Nanobody design against the receptor-like kinase At3g14840

The starting design is a 115-residue nanobody (VHH) that meets its target mainly through CDR2 and the neighbouring framework. The target is the probable leucine-rich repeat receptor-like serine/threonine-protein kinase At3g14840, from rosids, and the sequence shown may be one domain of it.

Target sequence: MTALTSLSIATNSFSGPIPKELGNLKELTMLAFGSNNFSGTLPPELGNLVKLKELYMDSCRFSGEIPSTFAKLTNMQLL

Starting design: QVQLQESGGGLVQAGGSLRLSCAVSGIIVSKNVIYWYRQAPGKQRELVAIILEHGFTMYADSAKGRFTISRDNTKNTVYLQMDNLKPEDTAVYYCNAERGSKHYWGQGTQVTVSS

In silico complex, binder last:
């Protein structure tokens, strides 16, 4: 079975909060949602992506602090 | 080999509805990410909706509340139900499948919304 390891929806017109369900994609090594109109706080469920190496979240409208669950993402670079 | 074939486009009055179909072969739609894009004349292609391999869906701001992406795994087909159509929705609509960092495109289907 091939599970998704890379997902990019960057540079589009998405809005609202990042769905917590993205935390179910546990094989992801790269996730990109920058350059959109996403807002609100980042869902703590993204901390479940323990294989994540790259997260692109620039140029959105997020507020609040990075969730404490991101401490589990020991290989991750925030970009 | 991967093939995607869009159908269901046409001319519709503003406020109307259309359902687009994307028949897929060579890729199993329930095991891959399927996208709907659209491109209006003179504009960049834009992502409209996504259905993930687990069935989770996401929508661009322009589609939220009006469009619904879905799939029928027995027919290996993905749909875009478009309700409350506006002239701004006029575009060629493309489905796209992603496998192994490679994207496969259909030929597109024209949607024209008249006022």
């Amino acid at each position: 079975m091939t599970a998704l390891t890379s997902l990019s929806i960057a540079t589009n017109s998405f809005s609202g909060p990042i769905p917590k369900e993205l935390g179910n994609l546990k094989e992801l090594t790269m996730l990109a949602f920058g350059s959109n109109n996403f807002s609100g706080t980042l869902p703590p469920e993204l901390g479940n992506l323990v294989k994540l190496k790259e997260l692109y979240m620039d140029s959105c409208r997020f507020s609040g602090e990075i969730p404490s669950t991101f401490a589990k993402l020991t290989n991750m670079q925030l970009l | 080999q991967v093939q995607l074939q869009e159908s269901g486009g046409g001319l519709v009055q503003a406020g109307g509805s259309l359902r687009l179909s994307c028949a897929v072969s060579g890729i199993i739609v329930s095991k891959n990410v399927i996208y709907w894009y659209r491109q209006a004349p003179g504009k960049q292609r834009e992502l409209v909706a996504i259905i993930l391999e687990h069935g989770f869906t996401m929508y661009a701001d322009s589609a939220k509340g009006r469009f619904t992406i879905s799939r029928d795994n027995t027919k290996n087909t993905v749909y875009l139900q478009m309700d409350n159509l506006k002239p701004e929705d006029t575009a060629v609509y493309y489905c796209n499948a992603e496998r192994g960092s490679k994207h496969y495109w259909g030929q597109g289907t024209q949607v024209t919304v008249s006022s």

All structures and binding effects here are computed predictions, not experimental measurements. Numbering is sequential along each chain and follows no antibody scheme.

Binder L47, I50 and M58 cover a largely hydrophobic patch formed by target I9, N12, F14, P19 and F38. Binder F56 lies against target P19 and E21, binder L52 against target L7, and binder V33 against target L4. Binder E53 hydrogen-bonds to the backbone of target L4, binder D61 to target S13 and S15, and binder K64 to the backbone of target S15. Each candidate changes the best binder so far, called the parent, and is compared with it.

Candidate 1. Predicted binding after E53Y is weaker. In the parent, this CDR2 glutamate hydrogen-bonds to the backbone of target L4. The variant has no reliable pose, so the tyrosine's contacts are unknown, but a bulky ring may be unable to reproduce that bond.

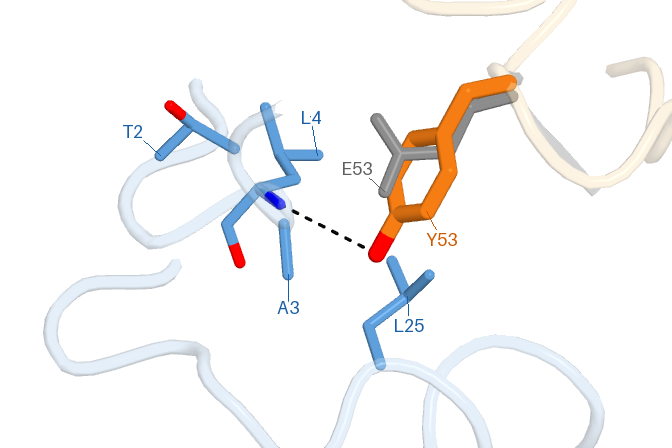
E53Y near target T2, A3, L4 and L25, with the old side chain in gray, the new one in orange and target residues in blue. Here and below, any dashes link polar atoms that lie close in one sampled model; the description keeps to bonds found in a majority of the models.

Candidate 2. L52V is predicted to be weaker than the parent. The CDR2 leucine rests on L7, a strand residue of the target. Valine cannot be placed with confidence, though it is shorter and plausibly fails to reach as far.

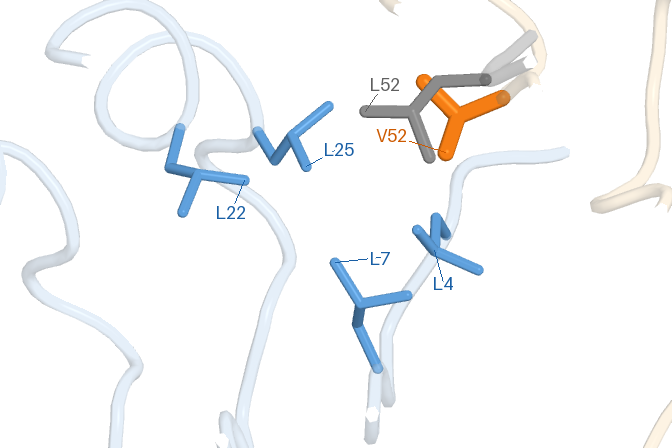
L52V with target L4, L7, L22 and L25.

Candidate 3. Introduced into the parent, V33M and Y59L produce a predicted loss in binding. Binder V33 in CDR1 sits against target L4, while binder Y59 in CDR2 only grazes target F14. The new arrangement is uncertain, and the loss cannot be assigned to either change.

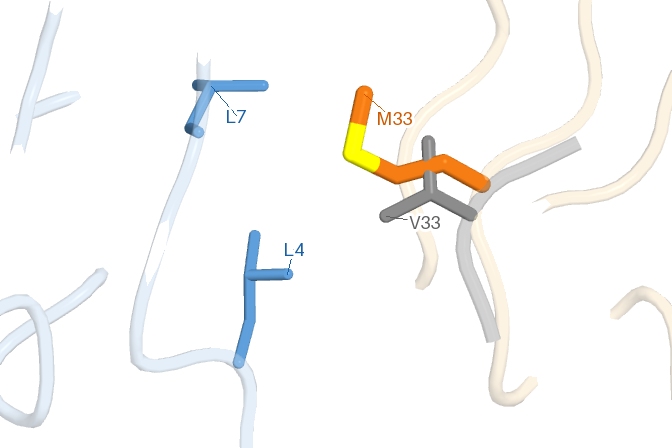
V33M beside target L4 and L7.

Candidate 4. With the parent as reference, M58Y is modelled as worse. The CDR2 methionine fits among target I9, P19 and F38. No dependable pose emerges for tyrosine, but a rigid ring with a polar tip may fit this greasy site less well than a flexible chain.

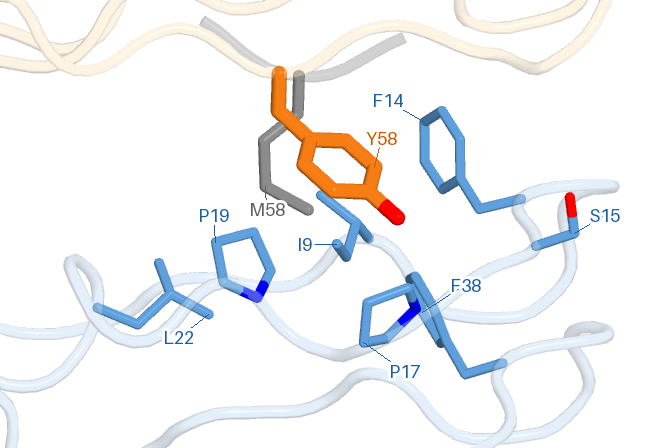
M58Y among target residues including I9, F14, P19 and F38.

Candidate 5. Variant H54Y is predicted to roughly preserve affinity. The CDR2 histidine makes only glancing contact with target N24 and L25, so exchanging one polar ring for another may cost little. The tyrosine's placement is unresolved, and the change is not kept.

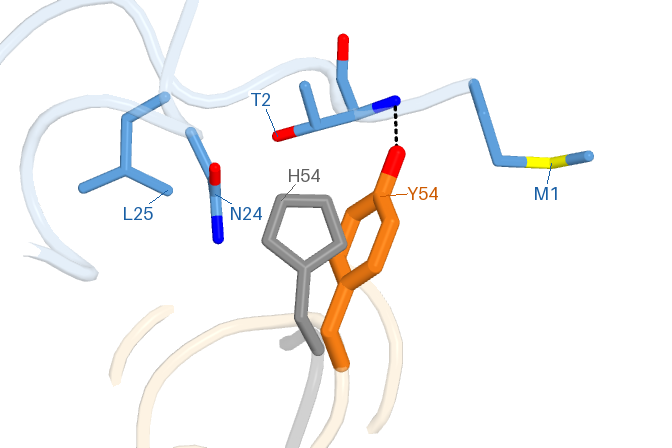
H54Y with target M1, T2, N24 and L25.

Candidate 6. Computed binding after Y35L and E53I is weaker. Binder Y35 in CDR1 brushes target L7, and binder E53 bonds to the backbone of target L4. An isoleucine side chain cannot form that hydrogen bond, which is a possible cause, although the pose is uncertain and Y35L may contribute.

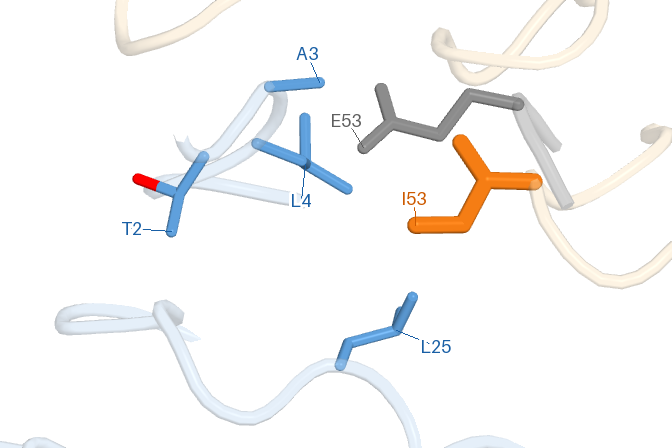
E53I near target T2, A3, L4 and L25.

Candidate 7. L52T with E53Q is expected to be weaker than the parent. Threonine offers less hydrophobic surface than the leucine that meets target L7, and glutamine removes the charge from the residue bonded to target L4. Either CDR2 change could matter, and there is no trustworthy pose to help separate them.

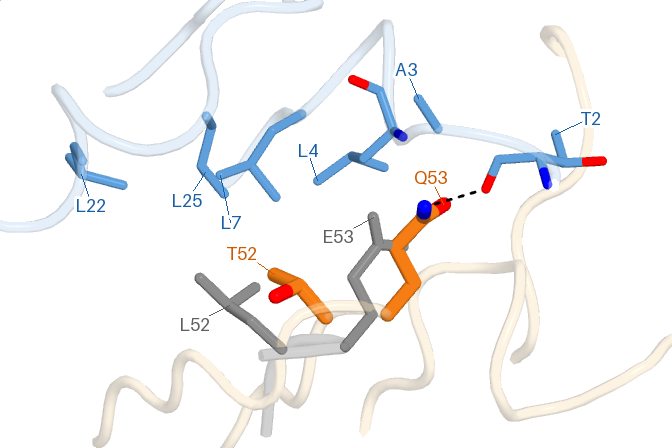
L52T and E53Q with target residues including A3, L4 and L7.

Candidate 8. Introducing E53K and H54Q into the parent produces a modelled loss in binding. Lysine reverses the charge beside the backbone of target L4, while glutamine replaces a histidine that only skims target N24 and L25. The new contacts are unknown, but the earlier results at these binder positions make E53K the likelier cause.

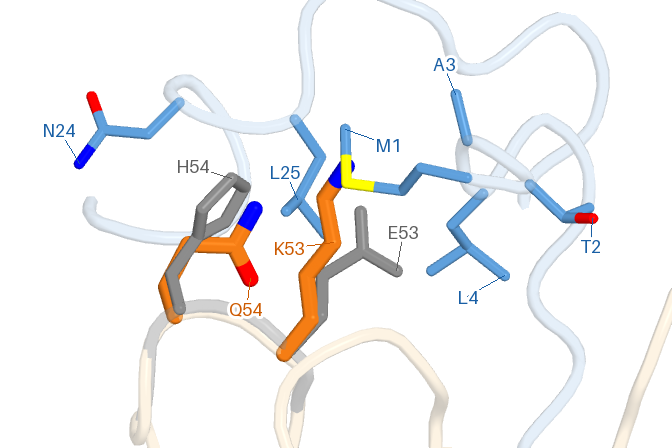
E53K and H54Q with target residues including T2, L4, N24 and L25.

Candidate 9. Against the parent, I50R with E98R is computed to be worse. Binder I50 in CDR2 lies on target I9 and F14, whereas binder E98 in CDR3 hardly reaches target S6. Neither arginine is reliably placed. Burying a charge against the hydrophobic pair would probably be costly, but I50R is not tested alone.

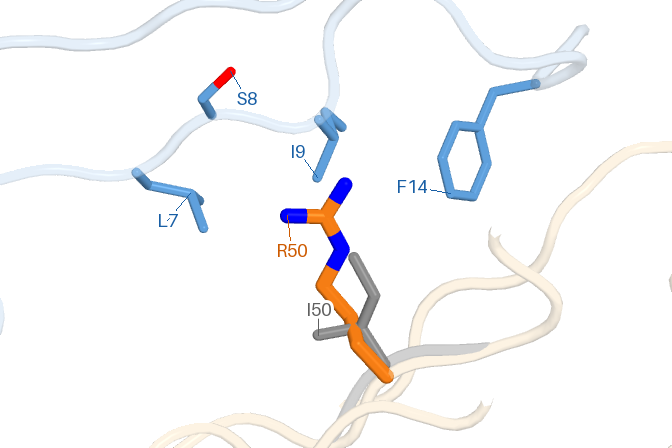
I50R, laid onto the parent's pose, with target L7, S8, I9 and F14.

Candidate 10. The variant carrying V33L and E53I is predicted to lower affinity. Both original residues engage target L4, the valine by packing and the glutamate through a hydrogen bond to its backbone. The variant's pose is unsettled, though the result fits the other losses seen when binder E53 is replaced.

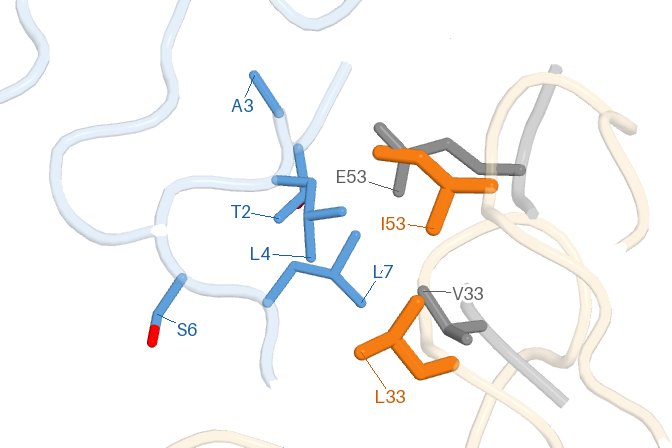
V33L and E53I near target T2, A3, L4, S6 and L7.

Candidate 11. Modelled binding after Y35K and I50Y is weaker. Lysine brings a charge to a position at the edge of target L7, and tyrosine adds bulk where isoleucine meets target I9 and F14. Both could disturb hydrophobic packing, but no firm pose supports either explanation.

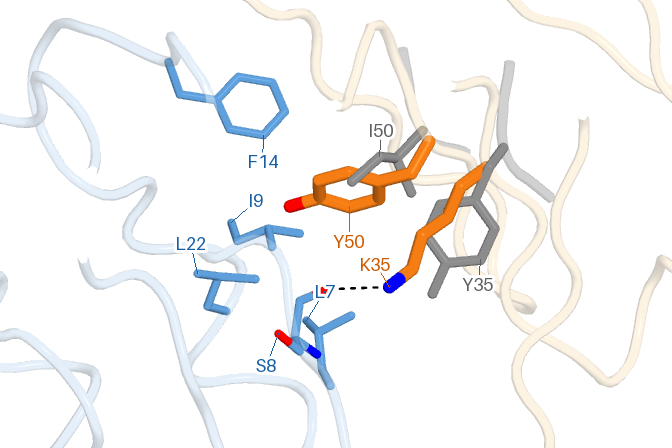
Y35K and I50Y with target L7, S8, I9, F14 and L22.

Candidate 12. M58G with Y59D is predicted to be weaker than the parent. Glycine removes the side chain that sits among target I9, P19 and F38, and aspartate puts a charge where tyrosine lightly touches target F14. Lost packing is a reasonable inference, though the changes come together and their contacts are undetermined. The starting design remains the parent.

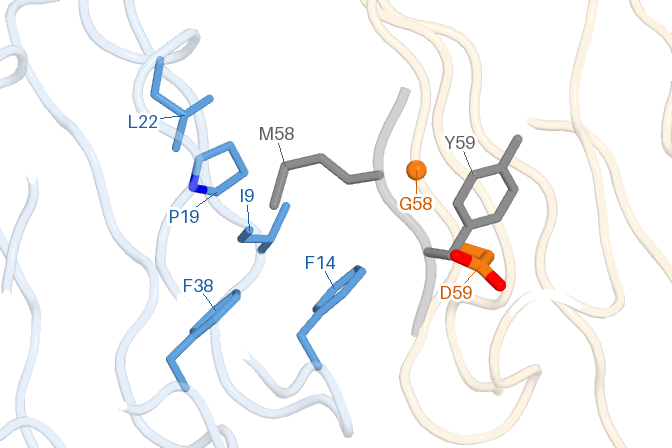
M58G and Y59D, laid onto the parent's pose, with target I9, F14, P19, L22 and F38.

Candidate 13. Introduced into the parent, I34N and H54L produce a predicted gain in binding. Where histidine only grazes target N24 and L25, leucine packs against target T2. Its neighbour, binder E53, gains contact with target T2 and a hydrogen bond to the backbone of target A3. Binder position 34 in CDR1 has no steady target contact before or after. Leucine may help CDR2 settle against the target's N-terminal segment, but an indirect effect of I34N cannot be excluded. Both changes are carried forward.

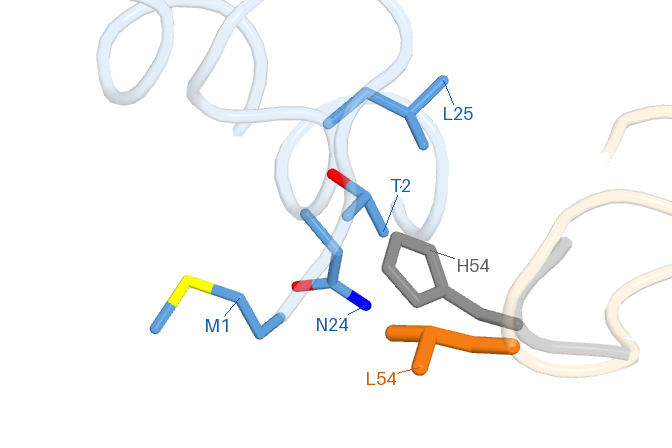
H54L with target M1, T2, N24 and L25.

Candidate 14. With the new parent as reference, I28S with S30R is modelled as better. Neither CDR1 position holds a steady target contact in either design. Elsewhere, binder E98 comes to rest on target L4, which suggests an indirect adjustment, but the contacts do not show how the changes cause the gain. Both are kept.

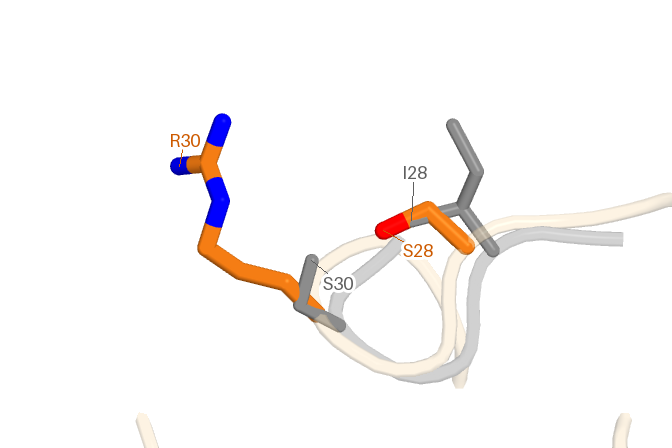
I28S and S30R, with no target residue close enough to draw.

Candidate 15. Variant F56I is predicted to enhance affinity greatly. The CDR2 phenylalanine lies on target P19 and E21, whereas isoleucine meets target E21 and L22, both helical, and nearby L25. Binder L54 adds packing on target N24 and L25, and binder L52 regains it on target L7. In exchange, binder L47 loses its packing on target I9 and a backbone hydrogen bond to target N12, and binder D61 loses packing on target S13. The smaller, branched side chain appears to let CDR2 fit more closely against the target's leucines, outweighing the framework losses. F56I joins the parent.

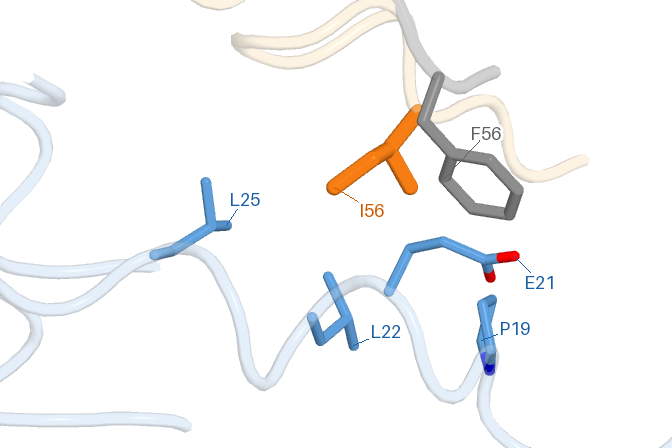
F56I with target P19, E21, L22 and L25.

Candidate 16. Predicted binding after V33I and L54R is far weaker. Isoleucine keeps the valine's contact with target L4. Binder L54 packs against target T2, N24 and L25, but arginine retains only N24. Binder E53 also gains contact with target L25 while losing its packing on target T2 and A3 and its hydrogen bond to the A3 backbone. The long, charged arginine probably unseats this part of CDR2, although its effect is not isolated from V33I. Neither change is kept.

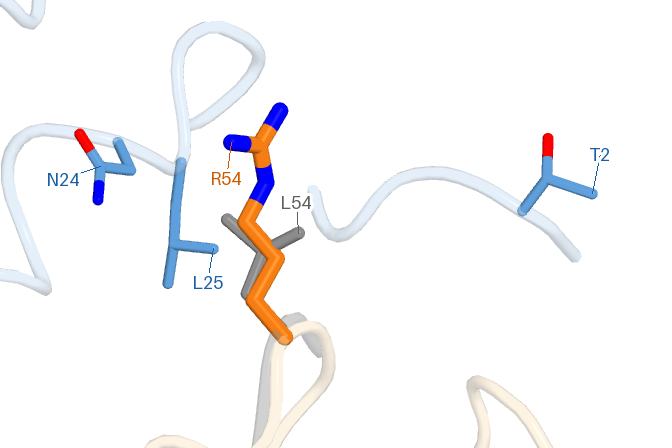
L54R with target T2, N24 and L25.

Candidate 17. G100R with S101G is computed to be about equivalent to the parent. These CDR3 positions make no steady contact with the target before or after, which may be why added charge and a shifted glycine matter so little. The parent stays as it is.

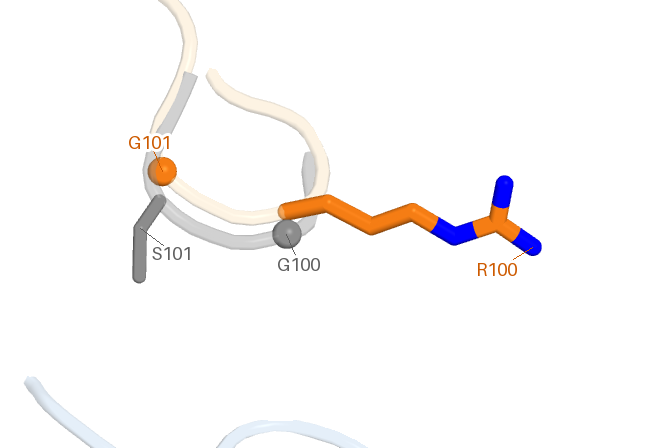
G100R and S101G, with no target residue near enough to be shown.

Candidate 18. Introduced into the parent, K31D and K102V produce essentially no net change in predicted binding. Binder K31 in CDR1 hydrogen-bonds to the backbone of target M1, and aspartate loses that contact. Binder position 102 in CDR3 has no stable contact in either form. The bond at the end of the target chain may contribute little, as is common when water can replace a partner. The changes are not kept.

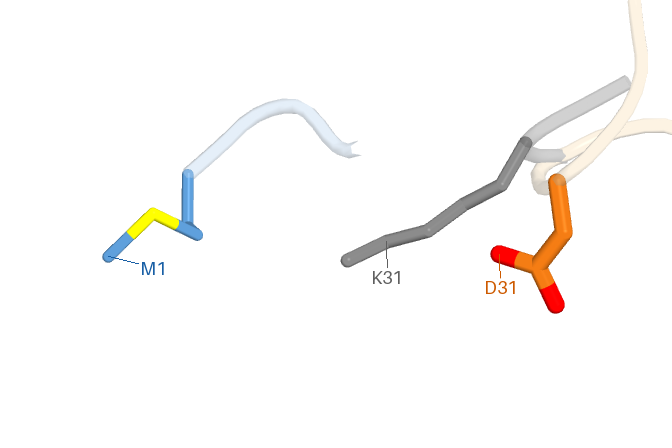
K31D beside target M1.

The best design is candidate 15, which carries I28S, S30R, I34N, H54L and F56I. It is predicted to bind far better than the starting design, and its interface is modelled with moderate confidence.

Final design: QVQLQESGGGLVQAGGSLRLSCAVSGISVRKNVNYWYRQAPGKQRELVAIILELGITMYADSAKGRFTISRDNTKNTVYLQMDNLKPEDTAVYYCNAERGSKHYWGQGTQVTVSS

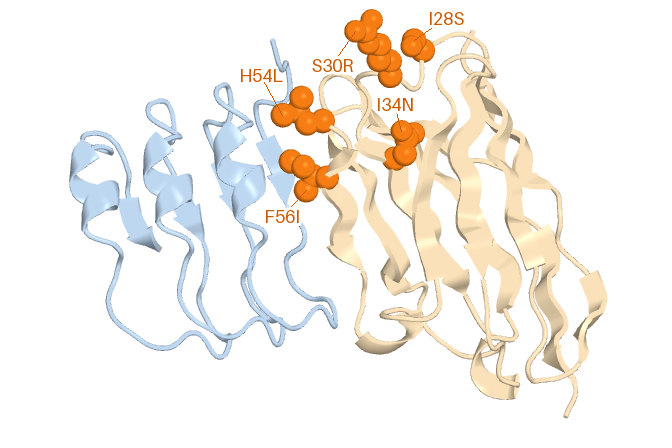
The whole final complex, with the target in pale blue, the binder in pale orange and side chains that differ from the start as orange spheres.

For this target, the predictions favor a CDR2 that lays aliphatic side chains across a hydrophobic surface. The clearest case is isoleucine in place of phenylalanine at binder position 56, against target E21, L22 and L25. Single changes also favor leucine over valine at binder 52, facing target L7, and methionine over tyrosine at binder 58, facing target I9, P19 and F38. Paired changes give less direct support for leucine at binder 54, against target T2, N24 and L25, and isoleucine at binder 50, against target I9 and F14.

Among these side chains, the predictions favor keeping binder E53, which hydrogen-bonds to the backbone of target A3 and L4. Every candidate that replaces it fares worse. Binder V33 is also worth retaining against target L4, though it is never changed alone. Framework residues L47, A60, D61 and K64 hold the target loop from N12 to S15, and alternatives there are untested. The predictions argue against arginine at binder 50 or 54, aromatic bulk at 50, 56 or 58, and shorter side chains at 52 or 58. CDR1 changes away from the interface may help indirectly, while those tried at binder 100 to 102 make little predicted difference.